User: The target is a polyhydroxyalkanoic acid system protein from Gemmatimonadota: MLIQEVVTDLEPREVVRRAKEFFTTNLSNQAAFVEEEGEGHVKFEIEAGEVLIGTSVRDGRTVVRASTSRLHGELSRFMMTIAPAAEEVRQSLPGPGTSGAG

The starting binder is an antibody Fv: VH: EVQLVQSGAEVKKPGESLKISCKGSGYTFRLYNMGWVRQMPGKGLEWMGDIDNFFSEPTYSEKFKVQVTISADKSISTAYLQWSSLKASDTAMYYCARASDPYENIDNQWYAYWGQGTLVTVSS VL: DIVMTQTPLSLSVTPGQPASISCRSSQSVLDSDGDTYLHWYLQKPGQSPQLLIYKVSNRASGVPDRFSGSGSGTDFTLKISRVEAEDVGVYYCSQSLGGRTTFGQGTKVEIK

Folding the sequences together gives this model.
């Protein structure tokens, strides 16, 4: 499961709006459906997987935390669209990288 | 509706291990921190630490950081508090508590919802 | 750690009369976002704690308007305008600045 975090100047609901547009209209080979939605989060169901987008606030800015089981490239592209150019994406890569520690 | 259901009461001997649980429902578990609070018999509330359920990253009170392990299994929406070797002084009520909405502030969260508590009794 | 000090530690109140509980923090609990992260909890006999007030003066959902919070800097007050039998229990102030929560000692409120 890919996990990413960015800080953005977008409001939480605008992040959700853009996520809905991106994952329901910009995927050429994948059907993504809104499974669950709140004021500052959205969960998409995809074939054999999910995309989860959550928001929070730090110092008046929006912290966006996102994860996916299958759409790693697409999620990374979406997160780049909302991140200011100077911000780095925090991420945790899928697979055994952490399993060697535990 | 948000619910936090904790595992049942435990009676243990000193030196035994223990893992107690807190299952969250009615909300998206990974988006909210989960805190653990101790209450010794007849005493007040003590914050033990919490866990960032998105990254599975615990933060500990200095007092408790070598005493317990805080973890979570996101696939079953469950947070855990565990001891490798219990002491009689670990006899207490243990509460889990879900943090406030992160839309307020991700760093300075307070505890809006509480579990029913797990009584742990450690005696010879 | 930020130490939270409550006074009084015990309070007996005639039903229908007001009650006031003070809380002092060892340092400011004002964040750079402009908000003050001081909260109040009630633990009724035999129950889990419940949130009453967050960020000084905001009542949690379902909390009656007879509960109010105020204060600034390091000095904070919880007031109950007319104490009812259901208000008995232990009241805790708490701060959450920097994600490192601490609690006051608690104030036991009883009906006399």
């Amino acid at each position: 499961m890919l996990i990413q975090e960015v800080v953005t100047d977008l409001e939480p609901r605008e992040v959700v709006r853009r996520a809905k547009e991106f994952f329901t209209t910009n995927l050429s080979n994948q059907a993504a459906f809104v499974e669950e939605e709140g004021e500052g989060h959205v969960k998409f169901e995809i074939e054999a997987g999910e995309v989860l987008i959550g928001t929070s606030v730090r110092d008046g800015r929006t912290v966006v935390r996102a994860s996916t089981s299958r759409l790693h490239g697409e999620l990374s592209r979406f997160m780049m669209t909302i991140a200011p150019a100077a911000e780095e994406v925090r991420q945790s890569l899928p697979g055994p990288g952490t399993s060697g520690a535990g | 509706e948000v619910q936090l259901v904790q595992s049942g009461a435990e009676v243990k001997k000193p030196g035994e291990s223990l893992k107690i649980s807190c299952k969250g429902s009615g909300y998206t578990f990974r988006l909210y921190n989960m805190g653990w609070v101790r209450q010794m018999p007849g005493k007040g509330l003590e914050w033990m630490g919490d866990i960032d359920n998105f990254f599975s990253e615990p933060t500990y009170s200095e007092k408790f950081k070598v005493q317990v392990t805080i973890s979570a299994d996101k696939s079953i929406s469950t947070a855990y508090l565990q001891w490798s070797s219990l002491k009689a002084s670990d006899t207490a009520m243990y509460y889990c508590a879900r943090a406030s909405d992160p839309y307020e502030n991700i760093d300075n969260q307070w505890y809006a919802y509480w579990g029913q508590g797990t009584l742990v009794t450690v005696s010879s | 750690d930020i130490v939270m000090t409550q006074t009084p530690l015990s309070l007996s109140v005639t039903p229908g009369q007001p009650a006031s509980i003070s809380c002092r923090s060892s340092q400011s609990v004002l964040d750079s976002d402009g908000d003050t992260y001081l909260h109040w909890y009630l633990q009724k006999p035999g129950q889990s704690p419940q949130l009453l007030i967050y960020k000084v003066s905001n009542r949690a959902s379902g909390v009656p308007d007879r509960f109010s919070g105020s204060g600034s800097g390091t000095d904070f007050t919880l007031k109950i305008s007319r104490v009812e039998a259901e208000d008995v229990g232990v009241y805790y102030c708490s701060q959450s600045l920097g994600g490192r929560t601490t609690f006051g000692q608690g104030t036991k409120v009883e009906i006399k």

Where do they meet?

Reply: Mostly on the target's strands. Heavy CDR1 lies over target Leu52, heavy CDR2 covers target Ile3 and Arg65, and heavy CDR3 runs along target Ser56 to Arg58. Light CDR1 faces target Asp59, in a loop. Numbering is sequential along each chain. Every structure and binding effect here is a computational prediction, not a measurement.

User: Heavy Ile106, in CDR3, touches target Ser56, Val57, Arg58 and Arg65. What is the net effect of Ile106Thr?

Reply: A predicted loss in binding, with no reliable pose. Threonine may be too short to span this patch.

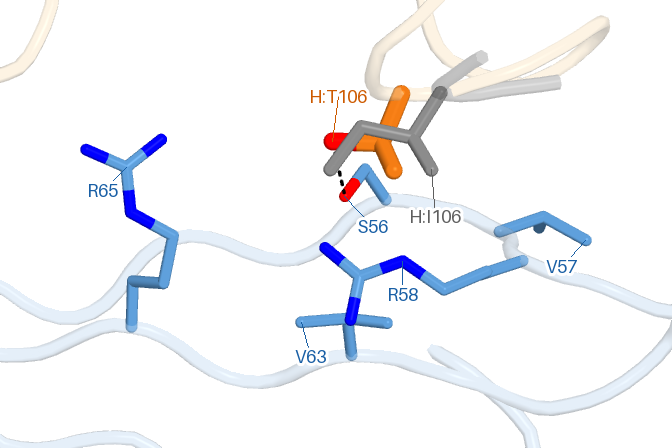
Heavy Ile106Thr near target Ser56, Arg58 and Arg65, with the old side chain gray, the new orange and target residues blue. In every panel, a dashed line is a polar contact in that particular model; the description keeps to bonds found in a majority of the models.

User: Heavy Glu104 grazes target Val57, which heavy Ile106 also contacts. Is the interaction reinforced by heavy Glu104Phe + Ile106Gln?

Reply: No, it is predicted to be greatly undermined, and the pose is uncertain. Lost isoleucine packing could contribute, but the changes cannot be separated.

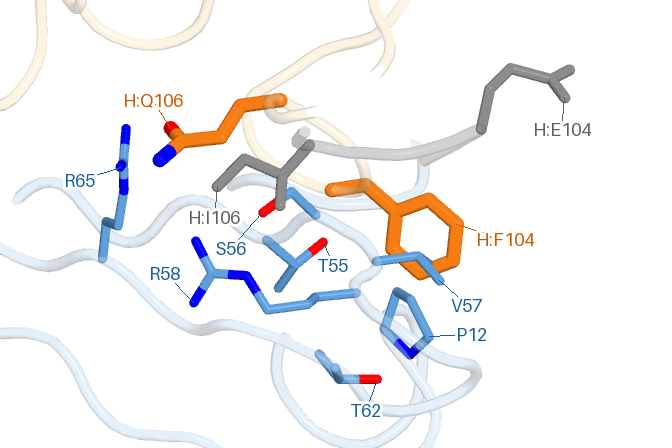
Heavy Glu104Phe + Ile106Gln, overlaid on the earlier pose, near target Val57 and Arg58.

User: Heavy Arg30 pairs with target Glu50, and heavy Phe55 rests on target Ile3, Glu5, Arg65 and Arg90. Does heavy Arg30Phe + Phe55Glu make a weaker binder?

Reply: Yes, weaker in the prediction, with no dependable placement. Losing the salt bridge, or replacing a ring with an acid beside target Glu5, could be responsible.

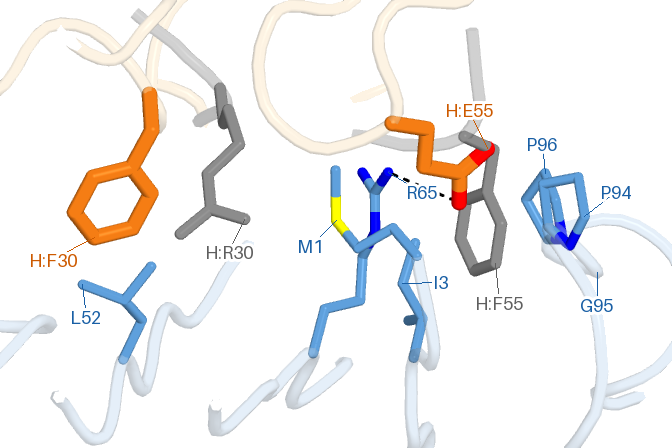
Heavy Arg30Phe + Phe55Glu near target Ile3, Leu52 and Arg65.

User: Heavy Thr28, in CDR1, hydrogen-bonds to target Glu36 and touches Leu52. Is Thr28Ile likely to make the binder stickier?

Reply: Yes, it is predicted to be stickier and becomes the running best. Isoleucine lies against target Glu36, Lys43 and Leu52, while heavy Phe55 leaves target Arg90. Broader nonpolar packing apparently outweighs the hydrogen bond.

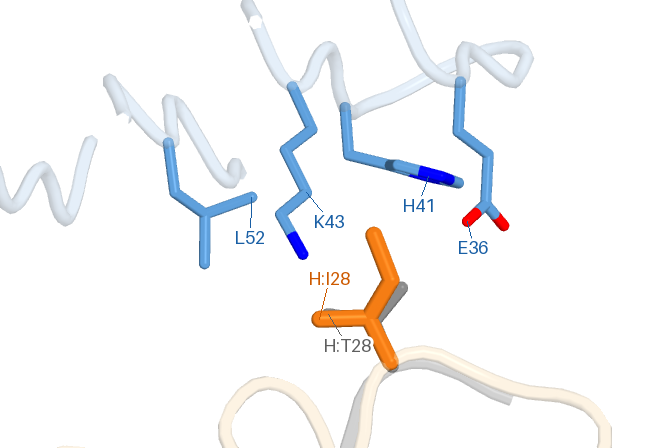
Heavy Thr28Ile near target Glu36, Lys43 and Leu52.

User: Heavy Ile106 sits by target Arg58 and Arg65, and light Asp31 faces the like-charged target Asp59. Does heavy Ile106Glu + light Asp31His leave binding intact?

Reply: Yes, predicted binding is essentially untouched, and neither change is kept. Glutamate bridges to both arginines, and histidine makes no lasting contact. Heavy Asp107 loses its bridge to target Arg58, so gains and losses may cancel.

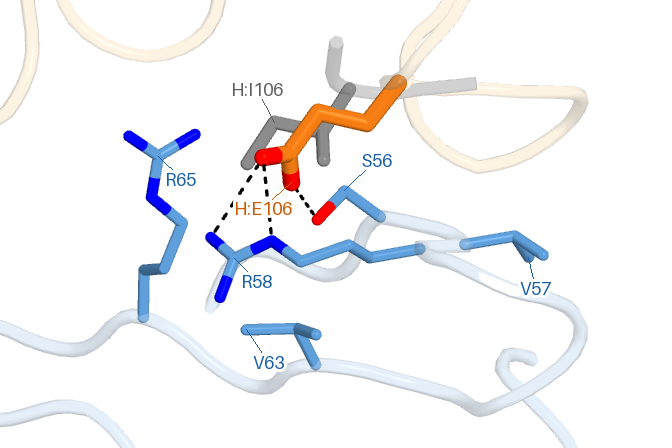
Heavy Ile106Glu near target Ser56, Arg58 and Arg65.

User: Heavy Glu57, in CDR2, currently has no stable contact, and heavy Asn105 only brushes target Val57. What consequence does heavy Glu57Tyr + Asn105Val have?

Reply: Predicted binding becomes much weaker, with no trustworthy pose. The sparse original contacts do not explain this.

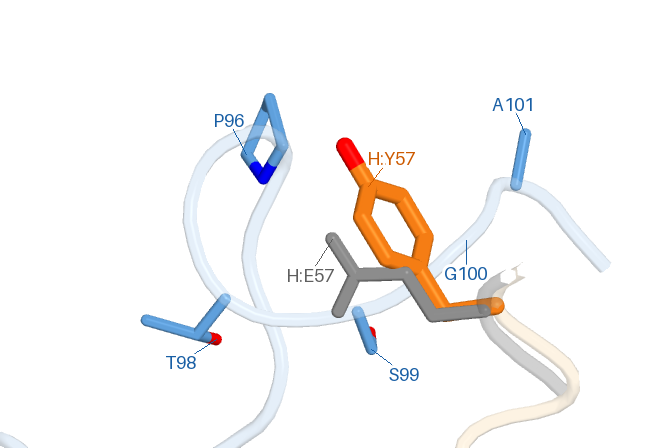
Heavy Glu57Tyr, overlaid on the earlier pose, near target Pro96 and Thr98.

User: Heavy Asp107, in CDR3, forms a salt bridge with target Arg58. What is the net effect of Asp107Ser?

Reply: No net effect is predicted, so aspartate stays. Serine only skims target Val57 and Arg58, suggesting that the bridge is dispensable.

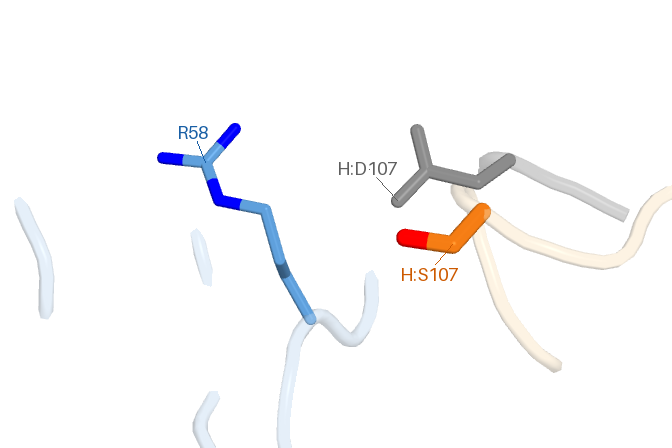
Heavy Asp107Ser beside target Arg58.

User: Heavy Glu57 remains unengaged, while heavy Ile106 covers target Ser56 to Arg58 and Arg65. Does heavy Glu57Asn + Ile106Met reinforce the interaction?

Reply: No, the prediction leaves it as is, and neither is adopted. Asparagine finds no partner. Methionine meets target Ser56, Arg58 and Val63 and retains the backbone hydrogen bond to Val57, plausibly standing in for isoleucine.

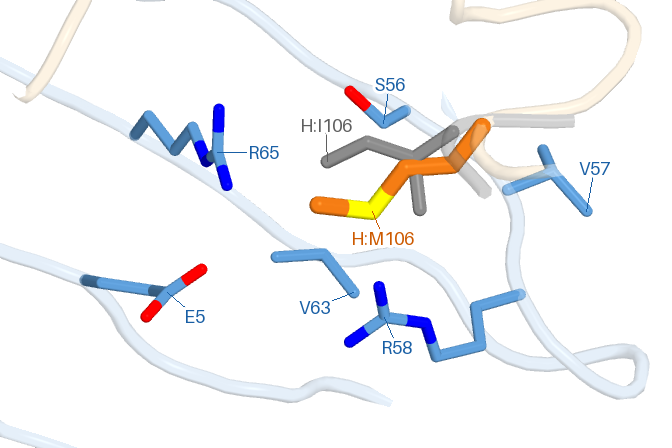
Heavy Ile106Met near target Ser56, Arg58 and Val63.

User: Heavy Pro102, in CDR3, touches target Ser56 and bonds to the Val57 backbone; light Asp33 has no regular partner. Does heavy Pro102Arg + light Asp33His weaken binding?

Reply: It is predicted to be stronger, in fact, and both join the running best. Arginine keeps the backbone bond and hydrogen-bonds to target His41, while histidine meets target Asp59. Heavy Phe55 and Glu57 regain target Arg90, though heavy Ile28 leaves target Lys43. Either the longer reach or removing an acid near target Asp59 could help.

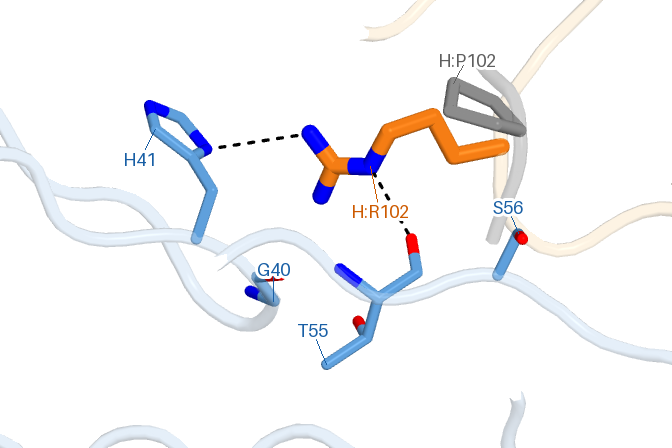
Heavy Pro102Arg near target His41, Thr55 and Ser56.

User: Heavy Tyr103 rests on target Gly40 and hydrogen-bonds to its backbone. Is Tyr103Phe likely to be stickier?

Reply: No, predicted binding is unchanged, and tyrosine stays. Phenylalanine contacts target Pro12, Glu39 and Gly40, so ring packing may offset the missing hydroxyl.

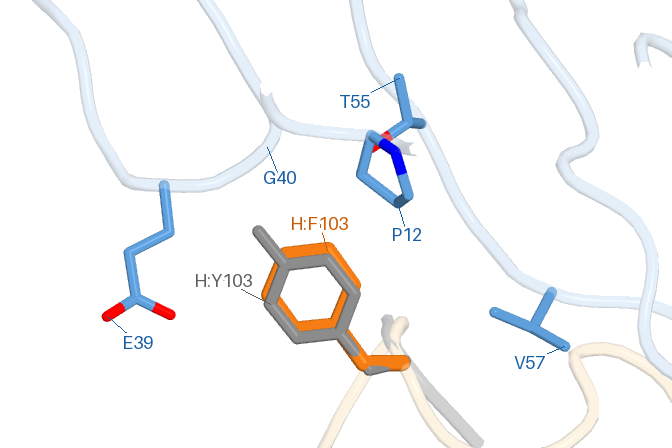
Heavy Tyr103Phe near target Pro12, Glu39 and Gly40.

User: Heavy Asp107 still pairs with target Arg58. Does Asp107Gly leave binding intact?

Reply: No, it impairs predicted binding. Glycine loses contact, although heavy Tyr103 reaches target Glu39 and heavy Asn105 reaches target Arg58. Since serine is tolerated, extra loop flexibility seems a likelier cause than lost charge.

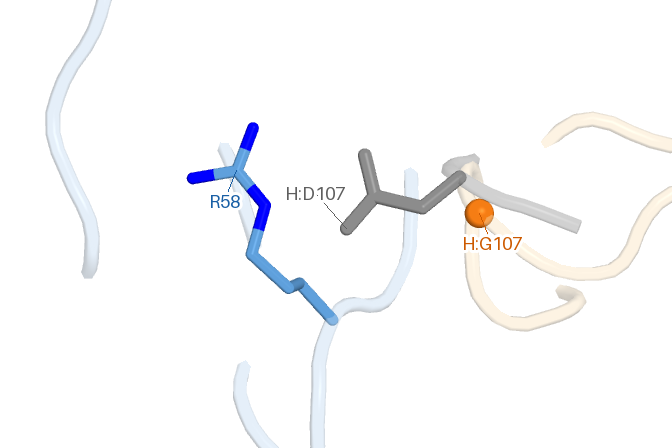
Heavy Asp107Gly beside target Arg58.

User: Heavy Ser56, in CDR2, has no persistent contact, whereas heavy Asp107 holds target Arg58. What follows from heavy Ser56Lys + Asp107Ile?

Reply: Computed binding becomes far weaker. Isoleucine touches target Arg58 without a salt bridge, lysine finds no partner, and the binder shifts position. Either change might disturb the fit.

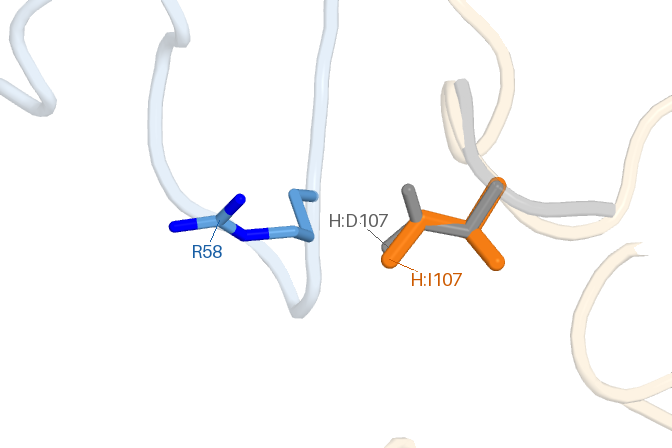
Heavy Asp107Ile beside target Arg58.

User: Heavy Glu57 now forms a salt bridge with target Arg90. What is the net effect of Glu57Thr?

Reply: Essentially none is predicted, so glutamate stays. Threonine makes no lasting contact, suggesting that this intermittent bridge contributes little.

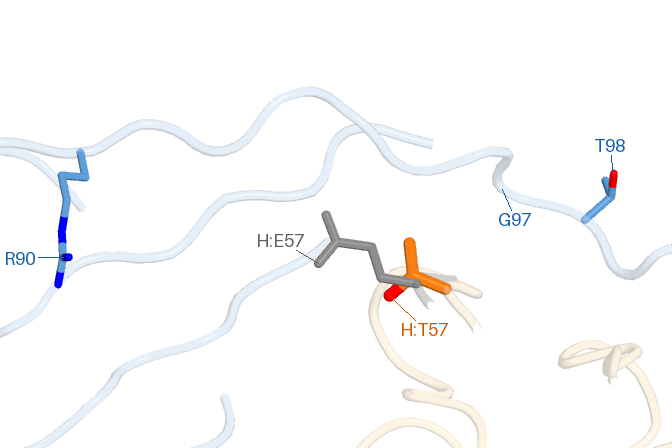
Heavy Glu57Thr near target Arg90.

User: Heavy Arg30 pairs with target Glu50, hydrogen-bonds to Ser67 and touches Met1 and Leu52. Is the interaction reinforced by Arg30Gln?

Reply: Yes, in the prediction, and this becomes the running best. Glutamine merely grazes target Leu52, so the contacts do not explain the gain.

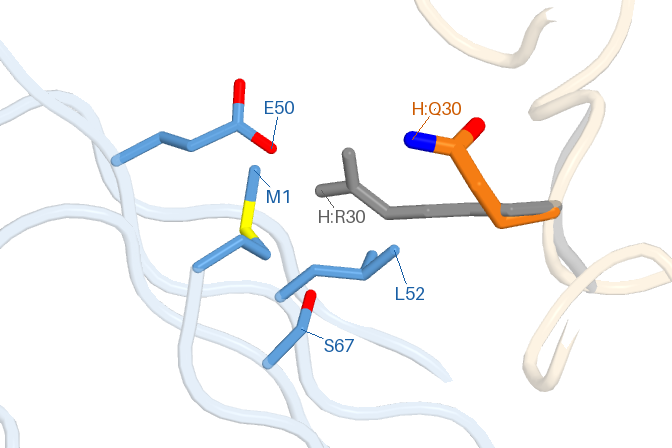
Heavy Arg30Gln near target Glu50, Leu52 and Ser67.

User: Heavy Asp101 has no stable target contact, while light His33 touches target Asp59 and bonds to its backbone. Does heavy Asp101Gly + light His33Arg make a weaker binder?

Reply: No, a stronger one is predicted, and both are carried forward. Arginine lies against target Asp59 and Gly60. Glycine makes no contact, but heavy Tyr103 gains target Thr55 and Ser56, hydrogen-bonding to the former. Glycine may let the loop settle, and arginine may suit the acidic site, but neither is isolated.

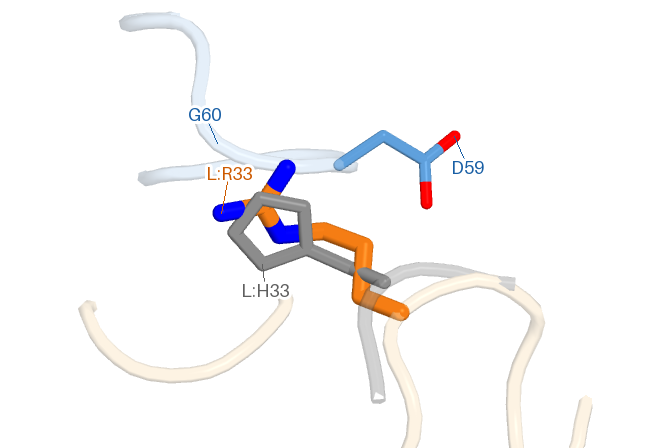
Light His33Arg near target Asp59 and Gly60.

User: Heavy Arg102 now bonds to the backbone of target Thr55 and Val57, and heavy Tyr103 covers target Pro12, Gly40, Thr55 and Ser56. Is heavy Arg102Tyr + Tyr103Ser stickier?

Reply: No, it is predicted to be far less sticky. The new tyrosine touches target Gly40, Thr55 and Ser56 but lacks the Val57 backbone bond, and serine loses contact. Moving the ring one position apparently cannot replace the original arrangement.

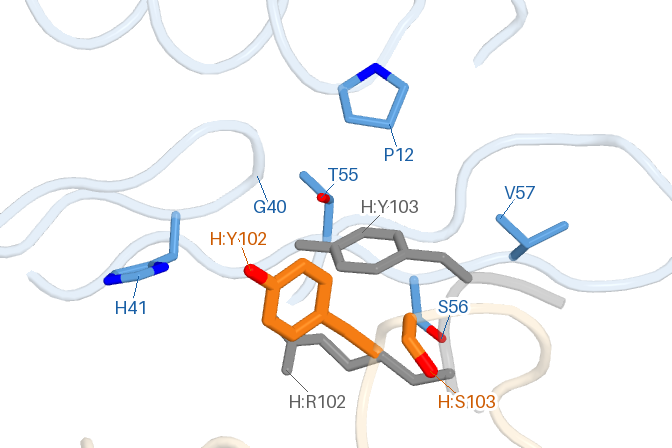
Heavy Arg102Tyr + Tyr103Ser near target Pro12, Gly40, Thr55 and Val57.

User: Heavy Ile28 contacts target Glu36, His41 and Leu52, and heavy Ile106 lies along target Ser56 to Arg58. Does heavy Ile28Ala + Ile106Thr leave binding intact?

Reply: No, it severely impairs predicted binding, leaving the pose unresolved. Both probably remove useful packing; the threonine change is already unfavorable alone, so alanine's share is unclear.

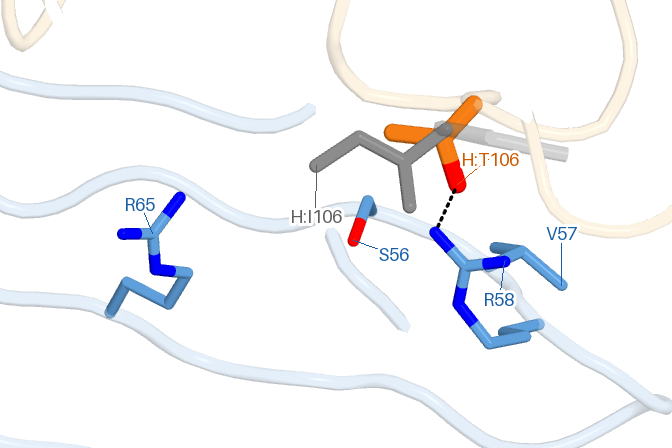
Heavy Ile106Thr near target Ser56, Val57 and Arg58.

User: Heavy Leu31, in CDR1, rests against target His41. What consequence does Leu31Gln have?

Reply: Modelled binding becomes much weaker, and no convincing pose emerges. Glutamine is similar in size but polar, suggesting that this spot needs a nonpolar surface.

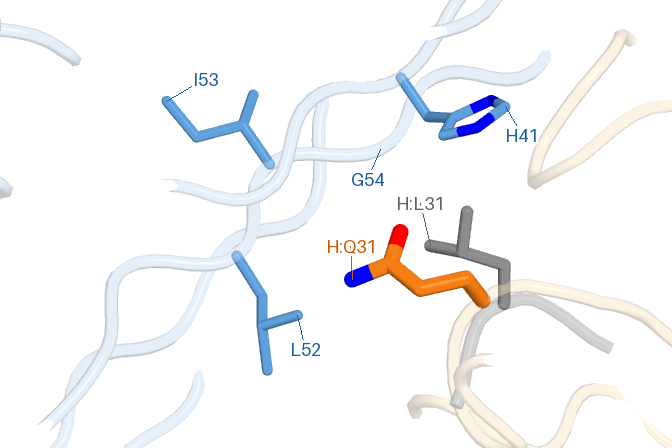
Heavy Leu31Gln near target His41 and Leu52.

User: Which design comes out best?

Reply: The one carrying heavy Thr28Ile + Arg30Gln + Asp101Gly + Pro102Arg and light Asp33Arg. It is predicted to bind far better than the start, with a confidently modelled interface.

Its sequence is: VH: EVQLVQSGAEVKKPGESLKISCKGSGYIFQLYNMGWVRQMPGKGLEWMGDIDNFFSEPTYSEKFKVQVTISADKSISTAYLQWSSLKASDTAMYYCARASGRYENIDNQWYAYWGQGTLVTVSS VL: DIVMTQTPLSLSVTPGQPASISCRSSQSVLDSRGDTYLHWYLQKPGQSPQLLIYKVSNRASGVPDRFSGSGSGTDFTLKISRVEAEDVGVYYCSQSLGGRTTFGQGTKVEIK

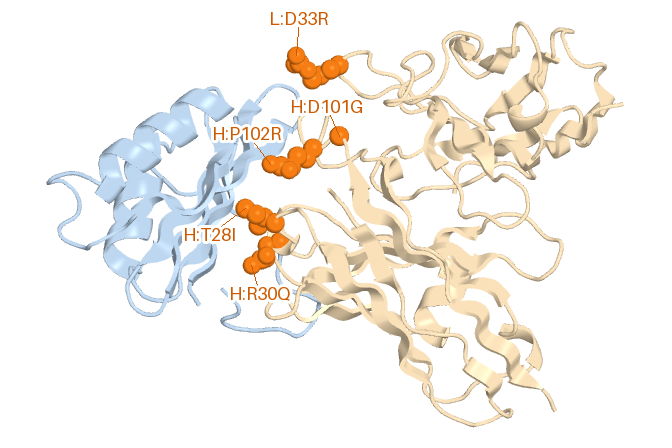
The final complex, with the target pale blue, the binder pale orange and side chains that differ from the start as orange spheres.

User: What does this target want from a binder?

Reply: The predictions favor nonpolar side chains at heavy 28 and 31, around target His41 and Leu52, and glutamine over arginine at heavy 30. Heavy Phe54 and Phe55 cover target Ile3 and Arg65, and heavy Asp52 pairs with that arginine, though no variant isolates their contributions.

In heavy CDR3, they favor backbone bonds from positions 102 and 106 to target Val57, an aromatic ring at 103, and a side chain with enough reach at 106, such as isoleucine or methionine. Aspartate or serine suits heavy 107. Heavy Gly101, heavy Arg102 and light Arg33, the last facing target Asp59, are supported only through paired changes.

The predictions argue against glutamine at heavy 31, threonine at heavy 106 and glycine at heavy 107 and, less directly, against removing the rings at heavy 55 and 103. Salt bridges alone are a poor guide: those from heavy 30, 57 and 107 can each be lost without weakening predicted binding.